User: The target is the transcriptional regulatory protein SrrA from Mammaliicoccus.

Target sequence: MDVLIIDDEKNIRKLLKEIFELNEFSVDTAKNGKEGLELFEKHQYDLVFIDKRMPGLTGEEVIIKVRELDKEVPIYMISAFQTSIDLETITNENITGMLMKPFSIDEVMKIARKHLG

Starting minibinder: PSEKQLIEMEYNRKAEVLVKRMKDLVAQRVKGMKKADKNPGDKEFQKAYKKRDKELKKQQKEVQKQWNALVKETQRLLKEAAAAQ

This is the structural model for those sequences.
Amino acid sequence: MDVLIIDDEKNIRKLLKEIFELNEFSVDTAKNGKEGLELFEKHQYDLVFIDKRMPGLTGEEVIIKVRELDKEVPIYMISAFQTSIDLETITNENITGMLMKPFSIDEVMKIARKHLG
Amino acid sequence: PSEKQLIEMEYNRKAEVLVKRMKDLVAQRVKGMKKADKNPGDKEFQKAYKKRDKELKKQQKEVQKQWNALVKETQRLLKEAAAAQ
């Protein structure tokens, strides 16, 4: 599998899935952190997107668990724009970068081309 | 281009407008916050800052709402395009 998307917002999950599939990448989606971790344990992914704010396991909690299983996979946190620029979140050594909301397809595909092959 | 590709191009065009607007709003809020941090004892300045920042937050919420609507509409169109094939 090329991409795993973990986001509790249905329309965002579906949009990202369509974007990647139309650009010939395979995608699994998860509606919460538990489902996302179950998929990550069963499959290998080349790129992971994790929403920062989710009910249950937060994005940060999911990232910690993913890094226990794979130290190398690129992880992008999906987040709303912040005025403080939450530097602790951005400088977390467990993430590769951020995808800010709102986002364009160009921004998503820029990330994809950097990490997928 | 396919019908799905045309839908994606239109989403991208509209989303880029919203991204640019959001980045501008955030930049204005950051600038105001930095000025407020340099004037902590000036009560009139702090009051004006909080009022302006509240208005900028409202505009950010409106951009977010517009983007959510754009995402929902784009998904509807992509689903319809898939069903027509």

Reply: Every structure and outcome here comes from a model's prediction of the interface, with nothing measured in a lab.

User: The first step is K4Q. The binder's Lys4, on helix 1, forms a salt bridge with target Glu18 and rests against target Leu22. What happens?

Reply: It ranks far worse than the starting design, which remains the reference, meaning the best so far. The model cannot place the variant reliably. Glutamine is neutral, so losing the charge pair is the likely cause.

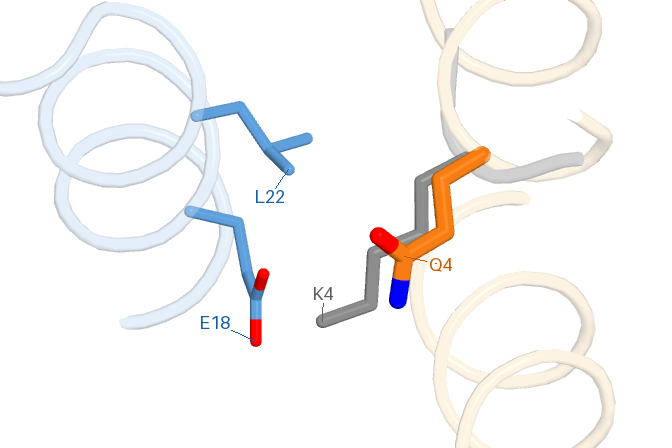
K4Q laid onto the reference pose near target Glu18 and Leu22, with the old side chain gray, the new one orange and target residues blue. Throughout, dashed lines are the polar contacts of just the one model drawn; the description keeps to bonds found in a majority of the models.

User: How about A15Q, L18K and R29S together? Binder Ala15 sits against target Ser104, Leu18 grazes target Pro102, and Arg29 contacts target Thr83.

Reply: This variant is predicted to bind far more weakly, and its position is uncertain. Crowding at binder position 15 is plausible, but no single replacement can be blamed.

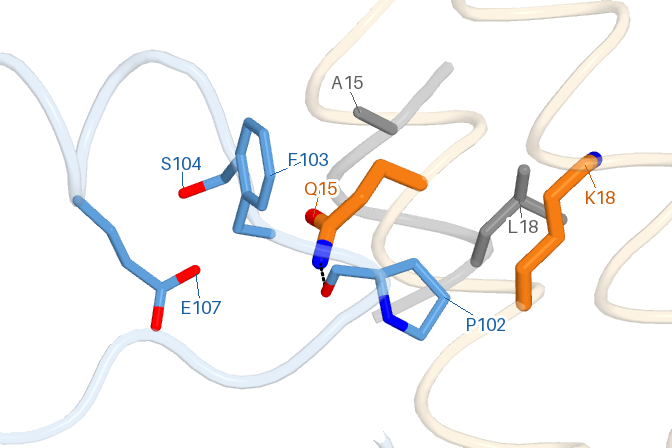
A15Q and L18K with target Pro102, Phe103, Ser104 and Glu107.

User: And A15L alone, at that same contact with target Ser104?

Reply: It comes out far behind in the prediction, with no dependable binding arrangement. Alanine probably fits a space too tight for leucine.

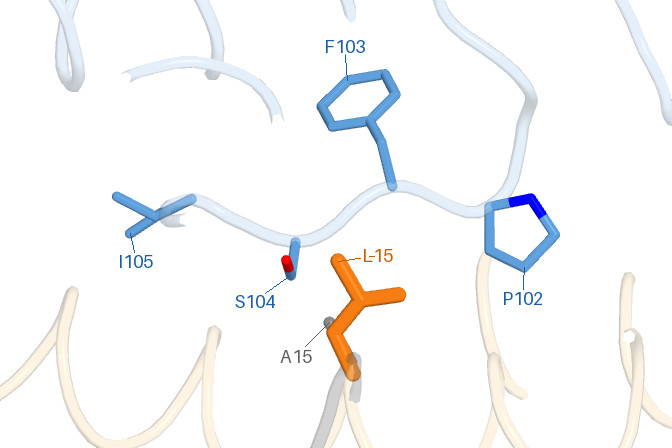
A15L laid onto the reference pose, beside target Pro102 through Ile105.

User: Next come E8D, L18F and V71Y. Binder Glu8 touches target Leu22 and Ile105, Leu18 lies near target Pro102, and Val71, on helix 2, meets target Asn11 and Leu15.

Reply: The combination ranks worse. The binder sits differently: its Asp8 and Phe18 have no consistent partners, while Tyr71 now lies against target Phe81 and Pro102. The altered side chain sizes may disrupt the original fit, though their effects cannot be separated.

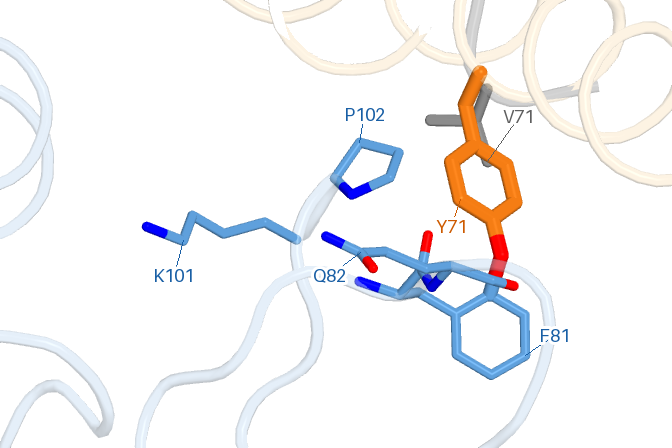
V71Y with target Phe81, Gln82, Lys101 and Pro102, the old binder laid onto the new pose.

User: What about N12E, Q60I and W67F? Binder Asn12 hydrogen bonds to the backbone of target Ile105 and Asp106, and to the Asp106 side chain. Binder Gln60 skims target Phe81, and Trp67 nestles against target Ile12, Lys101, Pro102 and Phe103.

Reply: Predicted binding is far worse, and no trustworthy placement emerges. Both a hydrogen bond network and a broad aromatic contact are altered, so either could contribute.

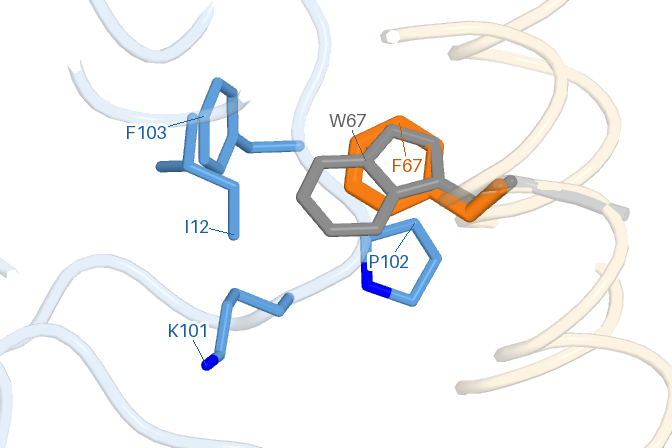
W67F laid onto the reference pose, among target Ile12, Lys101, Pro102 and Phe103.

User: What does N12E do alone, where Asn12 bonds to target Ile105 and Asp106?

Reply: It also ranks far worse, leaving the new contacts uncertain. Glutamate cannot donate hydrogen bonds as the asparagine amide does, and it probably repels target Asp106.

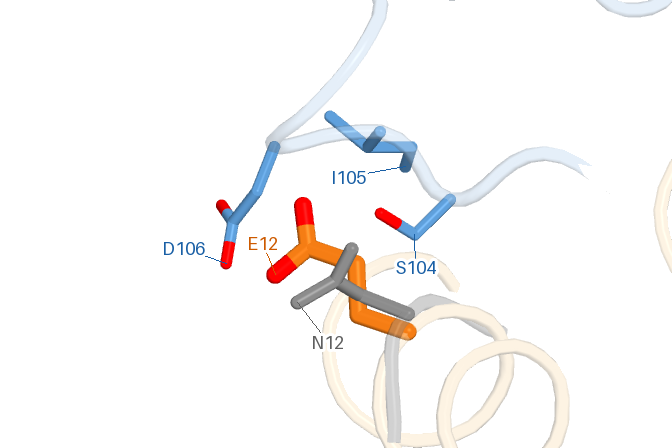
N12E laid onto the reference pose, by target Ser104, Ile105 and Asp106.

User: And L18F alone, given binder Leu18's marginal contact with target Pro102?

Reply: The prediction puts it far behind, without settling on a placement. So light a contact hardly explains that, although a bulky ring may simply not fit.

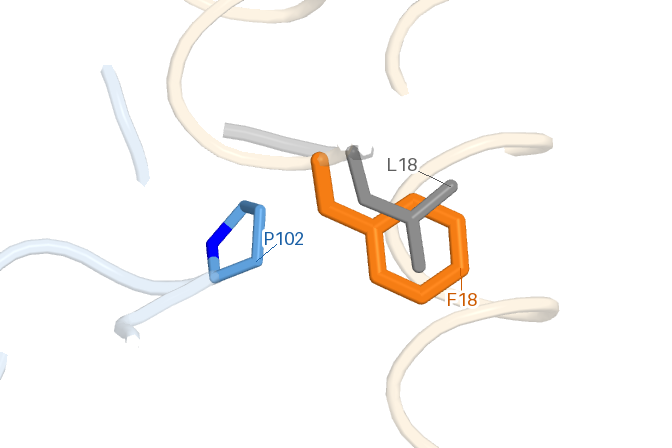
L18F laid onto the reference pose, near target Pro102.

User: W67M replaces the binder tryptophan that spans target Ile12 and Lys101 through Phe103. How does it fare?

Reply: It is predicted to bind far more weakly, so the starting design is still the reference. No reliable complex is modelled. A slim, flexible methionine probably cannot cover the surface that the flat indole ring does.

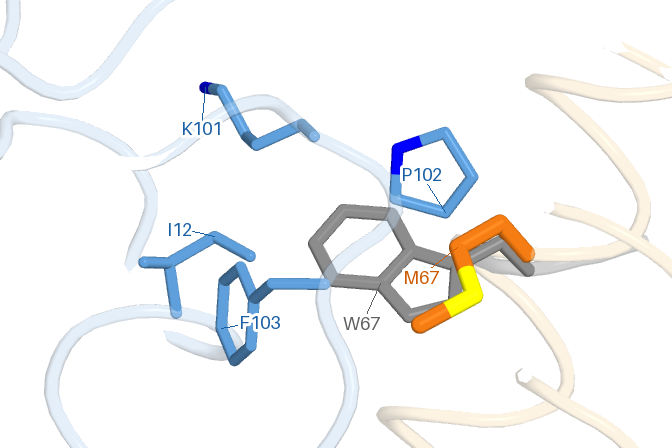
W67M with target Ile12, Lys101, Pro102 and Phe103.

User: The next step is E16K. Binder Glu16 sits close to target Asp106, which is also negative.

Reply: This ranks far better and becomes the reference. Binder Lys16 forms a salt bridge with target Asp106, so the gain likely comes from turning repulsion into attraction.

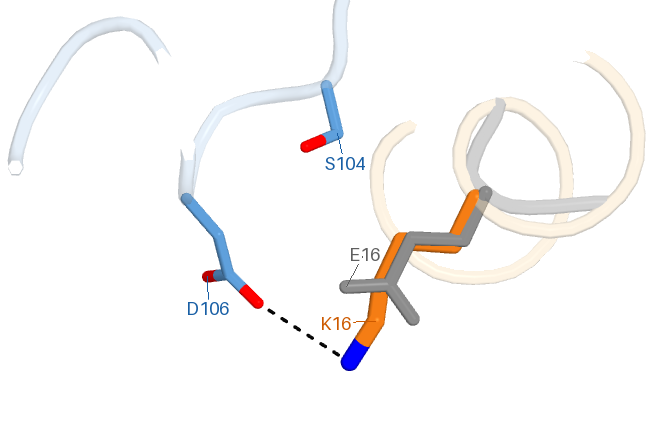
E16K beside target Ser104 and Asp106.

User: With E16K in place, what about Q75V? Binder Gln75, on helix 2, now touches target Asn11, Lys14 and Leu15.

Reply: It comes out ahead in the prediction and is carried forward. Val75 meets the same target residues, so the contacts alone do not explain it. A compact nonpolar group may better suit target Leu15 and the hydrocarbon stem of target Lys14.

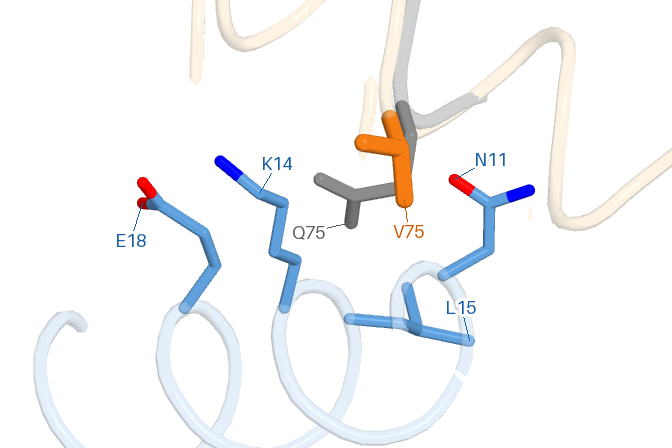
Q75V with target Asn11, Lys14, Leu15 and Glu18.

User: How does L18V do, where binder Leu18 only brushes target Pro102?

Reply: It ranks about the same and is not kept. Val18 settles against target Pro102, and binder Trp67 gains a hydrogen bond to the backbone of target Phe103, without a net benefit. The position seems to accept a smaller side chain more readily than an aromatic one, though phenylalanine was tried in a different background.

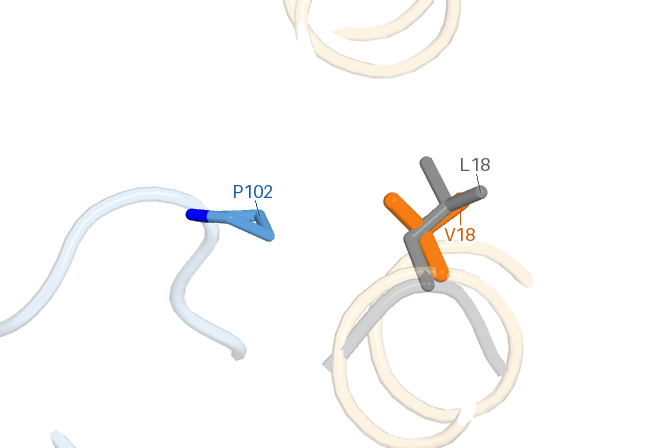
L18V next to target Pro102.

User: And K23G? In the reference, binder Lys23 leans on target Phe81 and forms a salt bridge with target Glu107.

Reply: Predicted binding is essentially unchanged, and the reference stays. Gly23 keeps no regular contact, and binder Lys79 ends up near the like-charged target Lys14. Apparently this salt bridge adds little, perhaps because water competes for both charges.

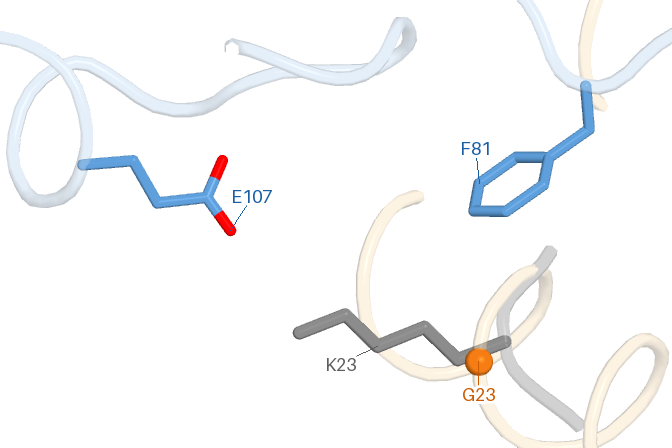
K23G with target Phe81 and Glu107.

User: Now E8L, Q60M and Q64N. Binder Glu8 lies against target Ile19, Leu22 and Ile105, near the negative target Glu18. Binder Gln60 just reaches target Phe81, and Gln64 skims target Ala80, Lys101 and Pro102.

Reply: The variant is predicted to bind more tightly, and all three replacements join the reference. Leu8 fits against target Glu18, Ile19, Leu22 and Ile105, while binder Met60 and Asn64 remain peripheral. Elsewhere in the binder, Lys16 presses against target Asp106, Trp67 hydrogen bonds to the backbone of target Phe103, and Lys23 leaves target Phe81. Leucine plausibly suits this greasy patch and removes a repulsion, but the step does not isolate it.

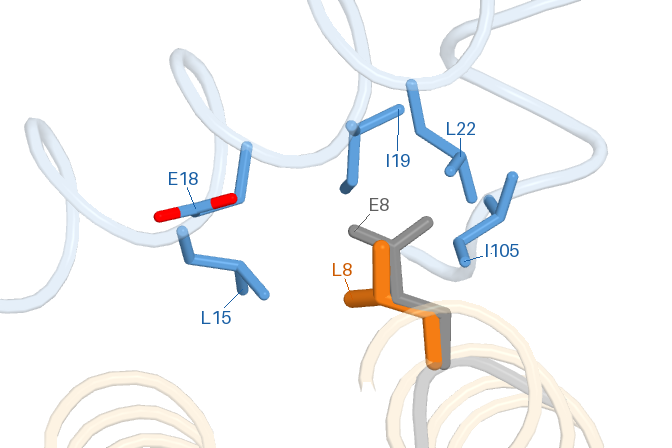
E8L among target Leu15, Glu18, Ile19, Leu22 and Ile105.

User: What of R29K? Binder Arg29 now hydrogen bonds to the backbone of target Gln82 and Thr83.

Reply: The two designs come out about level in the prediction, so arginine stays. Lys29 touches target Thr83 without those bonds, suggesting they contribute little.

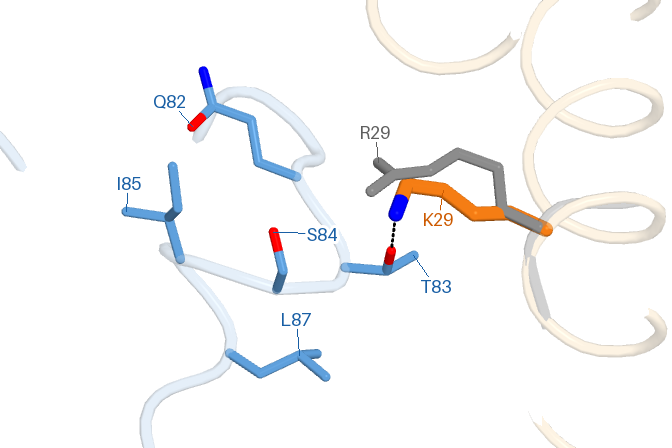
R29K by target Gln82, Thr83, Ser84, Ile85 and Leu87.

User: Consider L8M, V30E and W67M. Binder Leu8 contacts target Glu18, Ile19, Leu22 and Ile105, and Val30 touches target Leu87. Binder Trp67 covers target Ile12 and Lys101 through Phe103, with its backbone hydrogen bond.

Reply: Together they rank worse, and none is kept. Met8 adds target Leu15, and Glu30 shifts to target Thr83 while hydrogen bonding to target Ser84. Met67 retains only target Pro102 and Phe103 and loses the hydrogen bond. Other contacts shift too, with binder Val75 leaving target Leu15. Given its earlier result alone, W67M is the likeliest cause, though the others may contribute.

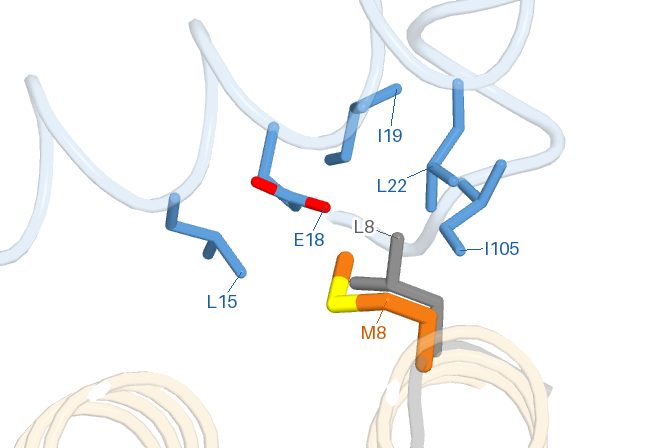
L8M with target Leu15, Glu18, Ile19, Leu22 and Ile105.

User: And A15S, where binder Ala15 meets target Ser104?

Reply: It is predicted to bind about equally well, so the reference holds. Ser15 keeps that contact, and binder Lys79 comes near the like-charged target Lys10. Since leucine fell far behind here, small size seems to be what matters.

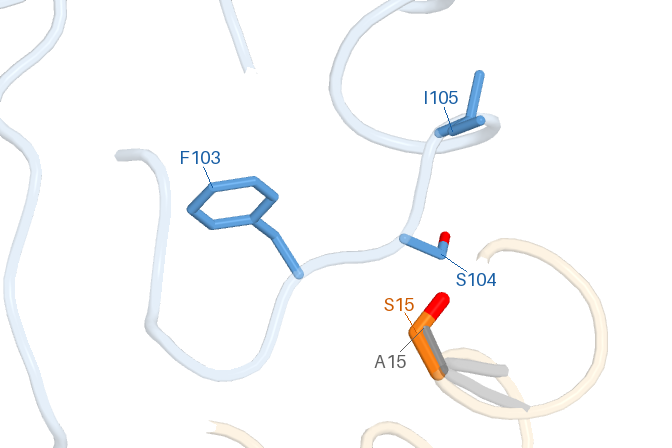
A15S beside target Phe103, Ser104 and Ile105.

User: Which design ranks best overall?

Reply: The one carrying E8L, E16K, Q60M, Q64N and Q75V. It ranks far better than the start, and its interface is predicted with confidence.

Its sequence is: PSEKQLILMEYNRKAKVLVKRMKDLVAQRVKGMKKADKNPGDKEFQKAYKKRDKELKKQMKEVNKQWNALVKETVRLLKEAAAAQ

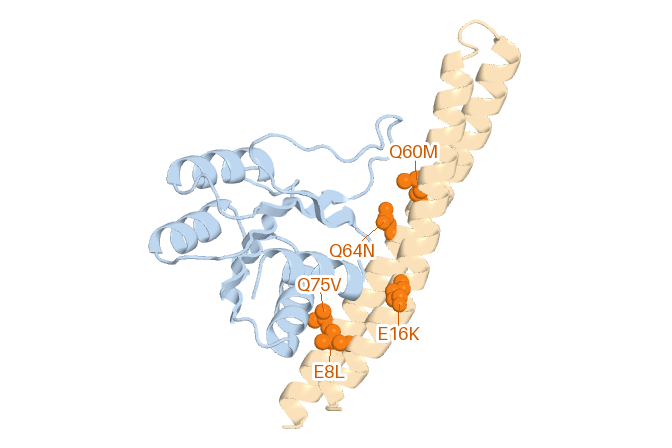
The whole final complex, with the target pale blue, the binder pale orange and side chains that differ from the start as orange spheres.

User: So what does this target want from a binder?

Reply: The predictions favor a close fit along target Lys101 through Asp106. On the binder, that means a broad tryptophan at 67, a hydrogen-donating asparagine at 12, a small alanine or serine at 15, and a positive lysine at 16. Binder Tyr11, Val19 and Met22 also line this stretch, but were never varied.

Along the target helix from Asn11 to Leu22, they favor binder Lys4 paired with target Glu18, a compact nonpolar valine at binder position 75, and probably leucine at 8. Binder positions 23 and 29 appear more forgiving.

They disfavor acidic side chains facing target Asp106, bulk at binder position 15, phenylalanine at binder position 18, neutralizing binder Lys4, and trading binder Trp67 for methionine.